# Designing a minibinder for a CheW-like domain

An isoleucine on one of the target's strands meets the binder in two ways: its backbone forms hydrogen bonds, and its side chain offers a nonpolar surface. It belongs to a CheW-like domain-containing protein from Eubacteriales, approached here by a helical minibinder of 92 residues.

Target sequence: MEKCNINNENNSIEVVGFLLHNDKNKEKYAIEVLYVEEVCFFKSITKLPCTPIFIIGIMNFRGKIISVIDIRNFLQFTSKSIDCKDVKNIIVVKFNDIEFGIAADSILGCTKISMLEIQKDILPIENTKKHYFRGITREKSIILNIKNIILDKKIIIDEEIFQ

Starting binder: MDEIEKAFEEVLELIEELEQFFNRQVIKILRRRVKRLIKLAKAKERRKLKKNLKILIEILEKINKQQSNPEASRIFRIILNILRKVDDSLDD

The predicted pose of the binder on its target:
Amino acid sequence: MEKCNINNENNSIEVVGFLLHNDKNKEKYAIEVLYVEEVCFFKSITKLPCTPIFIIGIMNFRGKIISVIDIRNFLQFTSKSIDCKDVKNIIVVKFNDIEFGIAADSILGCTKISMLEIQKDILPIENTKKHYFRGITREKSIILNIKNIILDKKIIIDEEIFQ
Amino acid sequence: MDEIEKAFEEVLELIEELEQFFNRQVIKILRRRVKRLIKLAKAKERRKLKKNLKILIEILEKINKQQSNPEASRIFRIILNILRKVDDSLDD
């Protein structure tokens, strides 16, 4: 019997890599390209008063006003706010007519990652938050489950998260 | 106070006309702020009502500065005129 062709190429994803700085560390993150609408540079962001802390502000994206979020604040990895004037890179994500920007300190570009390289069980993350992640690669890139983030009630403000 | 509540209900209807220009998060922020104003008006919490009204006006002015659609500008002008009249009526 011949060995069957196992097409591992169908078990890969293309991602946009980016950096977030936290406590002087540089952490690598990635988002599946399927959900990325655009990577924007040098956009004007306006801070709004009395919004959830993970909302950095708003921007004009192709004539539509969208929110820009601090993904680490949303995930509760930090309680520090980001000054909207310091944001230089924005990854616009979209799924099911839900769209918003994610602030990034640096853009690393697009790469193709084998699903075999993604290890979910070694993330030091609370079980209640594990659904936000696909896993981590050997190169220490944290792969977000951006679909689950986009659909989360907190991100779409479908539940009371501030008063 | 009934007239103030009616003004805020009209603002809610006008915000629905903005849904094609703003993402879901921004629309929900605006709607929640207006619904809070209605609640405060019903509770006759005048000081909190005035404070929260000024917050909404600031939010709308900042959004309007960023947005570039003429129809949205027209709707914003109507909303802001309504809200500023209410704000003026609370100065007594």

Every structure and binding outcome here comes from computational prediction rather than measurement. Each variant is compared with the baseline, the best design up to that point, and all mutations are in the binder.

## 1. I55→F

Binder I55, in helix 3, rests against target C50. With phenylalanine here, predicted affinity decreases sharply. The ring still touches C50, but binder Q25 and I29 lose their packing on target S67 and I157, respectively. The bulkier side chain probably shifts the binder's seating, so I55 stays.

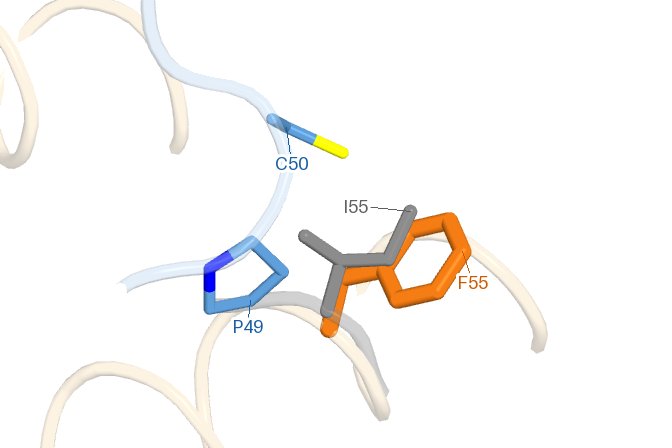
I55→F near target P49 and C50, with the old side chain gray, the new one orange and target residues blue. Dashes in these pictures mark polar contacts in a single prediction; the text counts only contacts that most of the models share.

## 2. Q66→T

Q66, at the end of helix 3, hydrogen-bonds to target S44, T46 and N60 and packs against T46 and I58. The threonine variant is predicted to bind worse and is set aside. It gains nonpolar contact with target M59 and I65 but no longer reaches S44, and binder F21 loses its backbone bond to I65. A short, branched side chain may fit this space poorly.

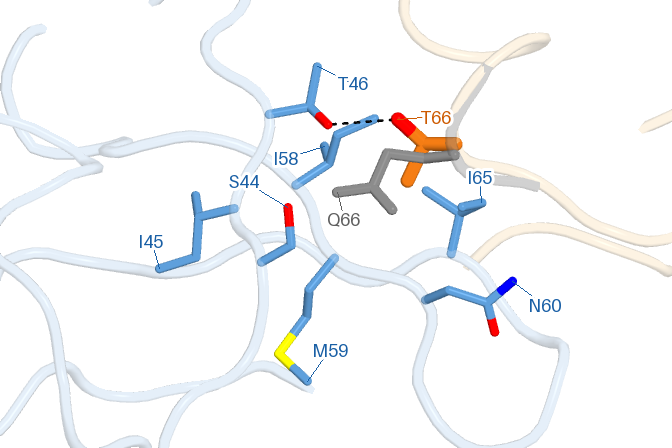
Q66→T among target S44, T46, I58, M59, N60 and I65.

## 3. I63→V

In helix 3, I63 lies against target L48, I58 and I65. Predicted affinity decreases with valine, so isoleucine remains. Valine keeps the first two partners but falls short of I65, suggesting that the extra carbon helps fill this hydrophobic patch.

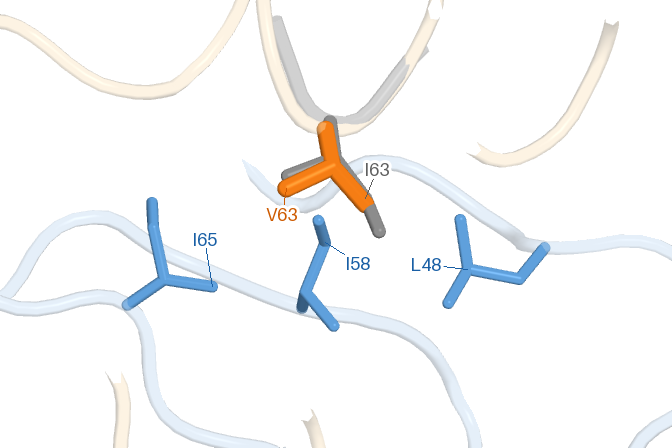
I63→V with target L48, I58 and I65.

## 4. F21→Y

F21, in helix 1, makes a backbone-to-backbone hydrogen bond with target I65. Tyrosine leaves predicted affinity about the same, and the baseline stands. The bond survives, as one might expect when the only change is a hydroxyl on the ring.

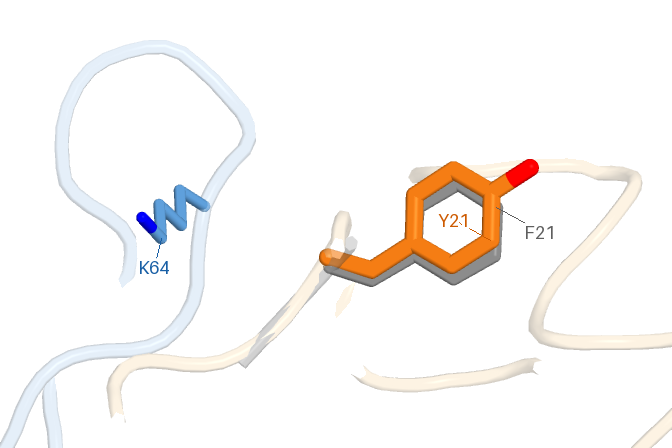
F21→Y beside target K64.

## 5. I59→V

Helix 3 presses I59 against target L48 and P49. The valine variant is predicted to bind much worse and is dropped. It touches only P49, and binder Q66 also comes away from target I58. Removing one carbon likely loosens the helix's nonpolar fit against this loop.

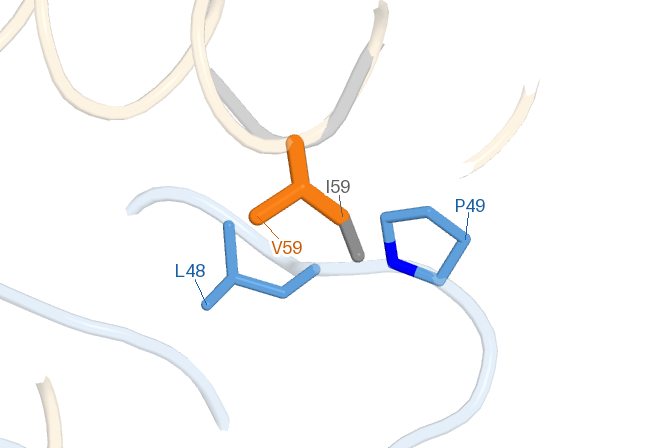
I59→V facing target L48 and P49.

## 6. S68→H

S68, in the loop after helix 3, hydrogen-bonds to target N60. Predicted affinity hardly moves with histidine, and serine is retained. Histidine only grazes N60, so this bond at the rim appears dispensable.

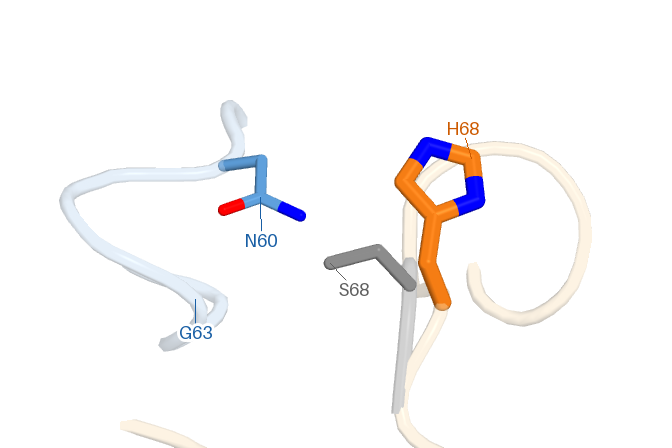
S68→H near target N60 and G63.

## 7. N23→G

N23 sits in the loop before helix 2. It pairs backbones with target I65, packs against I66, and hydrogen-bonds to S67 and the backbone of E99. With glycine, predicted affinity increases, and this variant becomes the baseline.

Of those contacts, only the I65 bond remains. Elsewhere, binder V26 reaches target I66 and binder K62 bonds to the backbone of target K47, while binder I63 leaves target L48. Glycine's small size and backbone freedom may let the loop settle more comfortably against the strand, outweighing the lost hydrogen bonds.

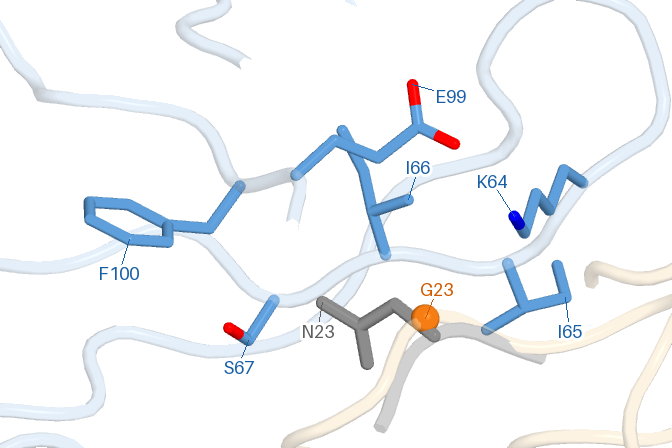
N23→G alongside target I65, I66, S67 and E99.

## 8. I29→K

In the new baseline, I29 of helix 2 packs against target I157 and F162. Lysine brings a large decrease in predicted affinity and is not kept. It trades both contacts for a salt bridge with target E160, while binder R24 loses target I98 and binder Q25 loses target S67 and F100. An ion pair seems a poor replacement for nonpolar packing that helps seat this helix.

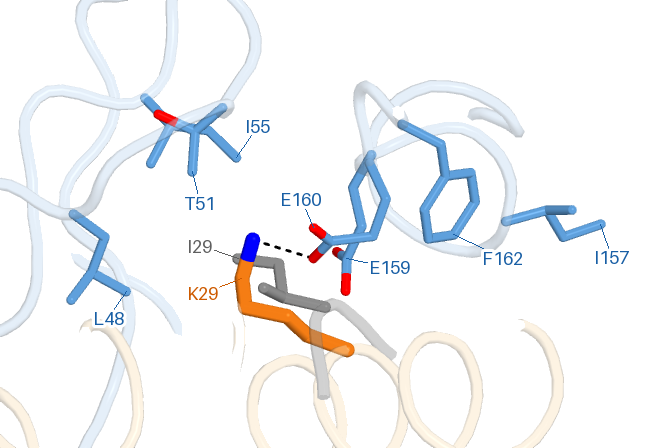
I29→K with target I157, E160 and F162.

## 9. K28→N

K28, also in helix 2, now only brushes target I156. The asparagine variant is predicted to bind better and takes over as the baseline, carrying G23 with it.

N28 hydrogen-bonds to the backbone of I156 and packs against target I157. Binder Q25 gains contact with I156, and binder R32 adds contacts with target E159 and E160. A short amide plausibly suits the nearby backbone better than a long, mobile lysine does.

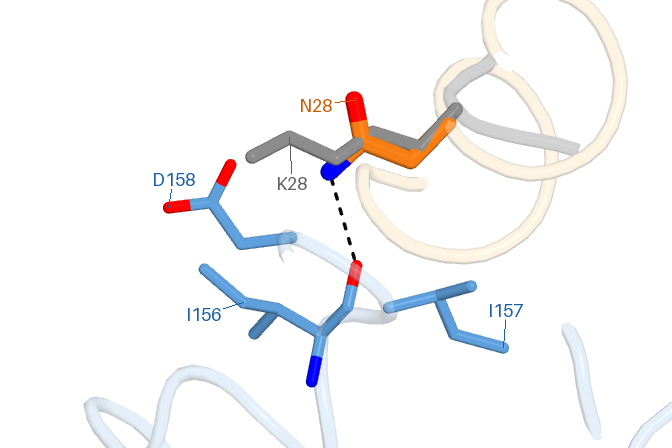
K28→N next to target I156, I157 and D158.

## 10. K39→Y

Farther along helix 2, K39 forms a salt bridge with target E160. Tyrosine makes little difference to predicted affinity, so lysine stays. The bridge disappears and the ring merely skims target F162, which suggests that this peripheral charge pair contributes little.

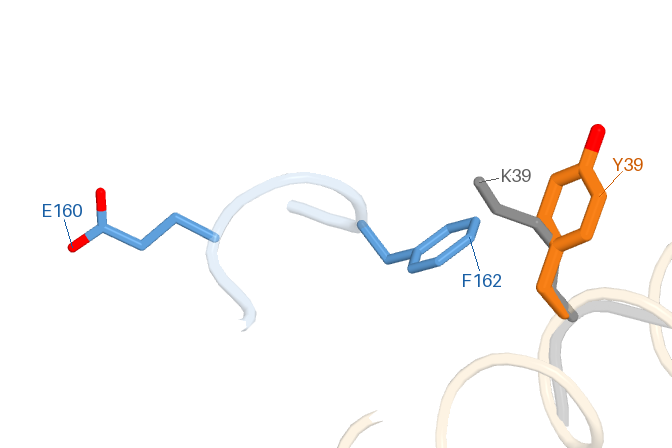
K39→Y near target E160 and F162.

## 11. K62→I

K62, in helix 3, packs against target T46 and hydrogen-bonds to the backbone of K47. The isoleucine variant is predicted to bind about as well and is not adopted. It lies against target L48 and P49 instead, while binder I59 loses L48. The new packing may simply offset what is lost.

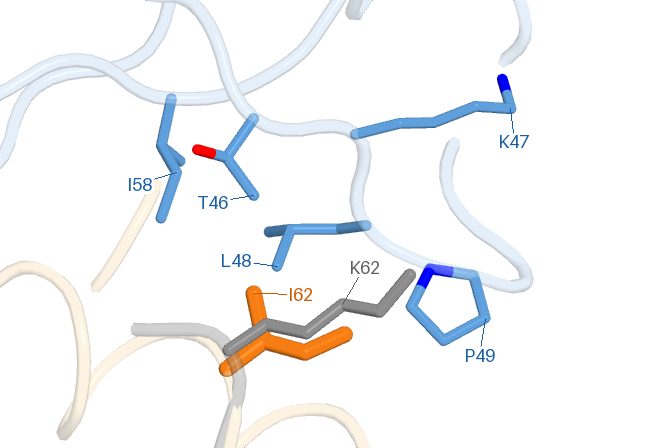
K62→I along target T46, K47, L48 and P49.

## 12. K62→E

This mutation reverses the charge of the same lysine, the partner of target T46 and K47. Predicted affinity is essentially unchanged, and the baseline holds. Glutamate keeps the T46 packing but loses the K47 bond. Since positive, negative and nonpolar residues fare alike, the position appears permissive.

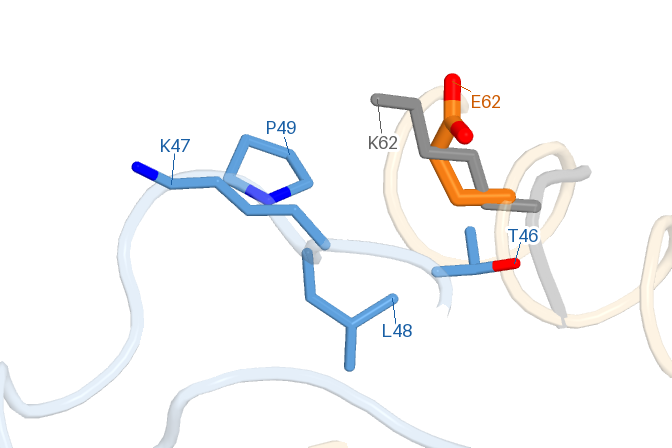
K62→E beside target T46, K47, L48 and P49.

## 13. L60→I

L60, in helix 3, has no consistent contact with the target. Predicted affinity stays level with isoleucine, and leucine is kept. The new residue finds no steady partner either, so this conservative swap probably matters little to the interface.

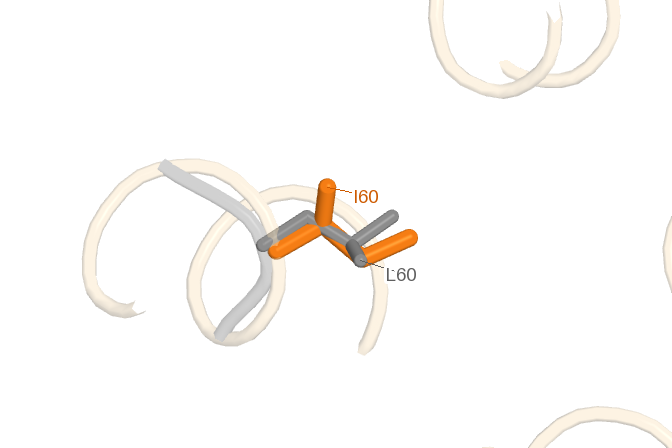
L60→I, with no target residue close enough to be drawn.

## 14. Q20→E

Q20, in helix 1, makes only marginal contact with target K64. The glutamate variant is predicted to bind much like the baseline, which remains in place. No salt bridge forms with K64, perhaps because the opposite charges are too far apart.

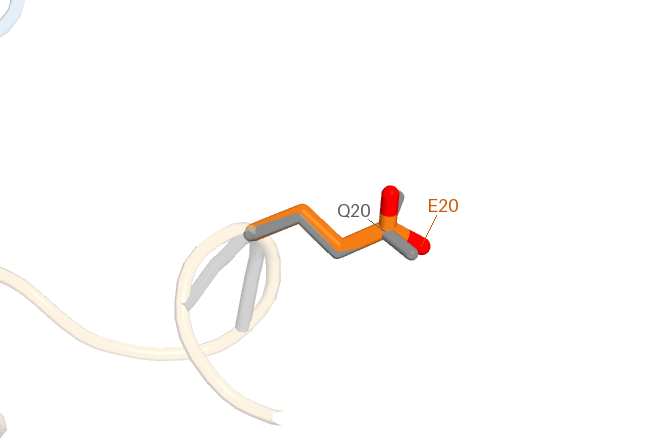
Q20→E, with no target residue near enough to be shown.

## 15. Q66→M

In the current baseline, Q66 still bonds to target S44, T46 and N60 and packs against T46 and I58. Methionine produces no clear change in predicted affinity and is not carried forward. It gives up the S44 and T46 hydrogen bonds, but keeps the packing and the backbone bond to N60, and adds target M59. Taken with the threonine result, this suggests that a long, unbranched shape matters more here than polarity.

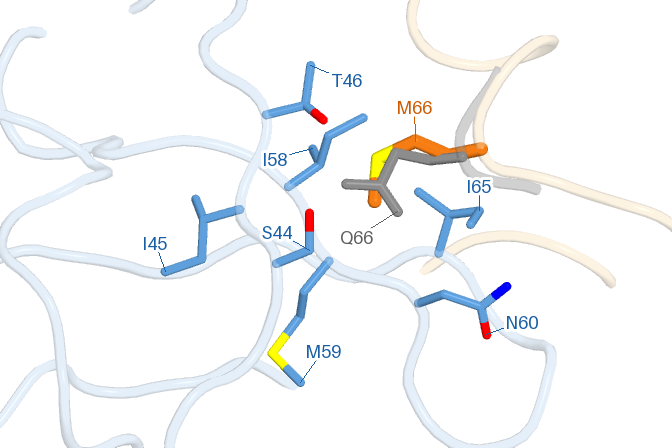
Q66→M among target S44, T46, I58, M59 and N60.

## 16. F22→W

F22, in the loop after helix 1, packs against target I65. With tryptophan, predicted affinity is about the same, and phenylalanine stays. The larger ring keeps that contact amid mixed gains and losses elsewhere, so either aromatic seems able to cover I65.

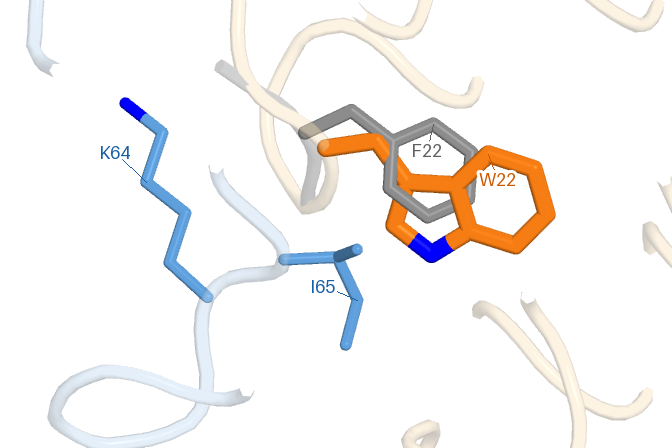
F22→W with target K64 and I65.

## The resulting design

The best design carries N23→G / K28→N. It is predicted to bind far better than the starting binder, and its interface is modelled with confidence.

Final binder: MDEIEKAFEEVLELIEELEQFFGRQVINILRRRVKRLIKLAKAKERRKLKKNLKILIEILEKINKQQSNPEASRIFRIILNILRKVDDSLDD

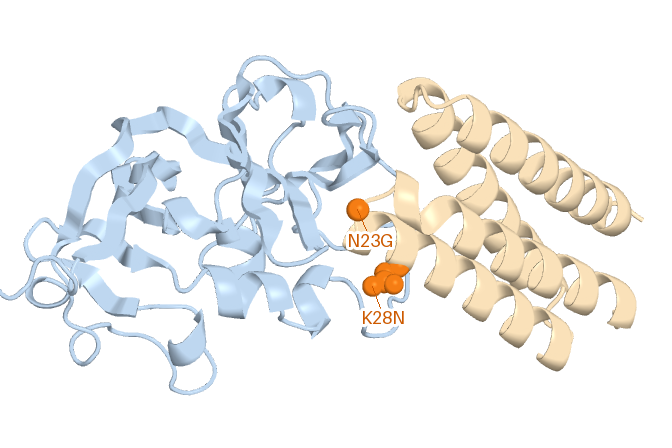
The whole final complex, with the target pale blue, the binder pale orange and the side chains that differ from the start as orange spheres.

## What this target wants

The predictions favor close backbone pairing with target I65 through binder positions 21 and 23, with glycine preferred over asparagine at 23 and an aromatic at 22 covering the isoleucine.

On helix 2, they favor nonpolar I29 against target I157 and a short amide at 28 that can bond to the backbone of target I156. Binder Q25 and R32 also make extensive contacts with this end of the target, though neither is tested by mutation.

On helix 3, they favor isoleucine at 55, 59 and 63, fitted against target C50, P49, L48, I58 and I65, and a long, unbranched glutamine or methionine at 66. Binder positions 20, 39, 60, 62 and 68 tolerate the substitutions tried, without predicted gain.

The changes to avoid, by these predictions, are a bulky ring at 55, shortening to valine at 59 or 63, threonine at 66, and lysine at 29, even though it makes a salt bridge.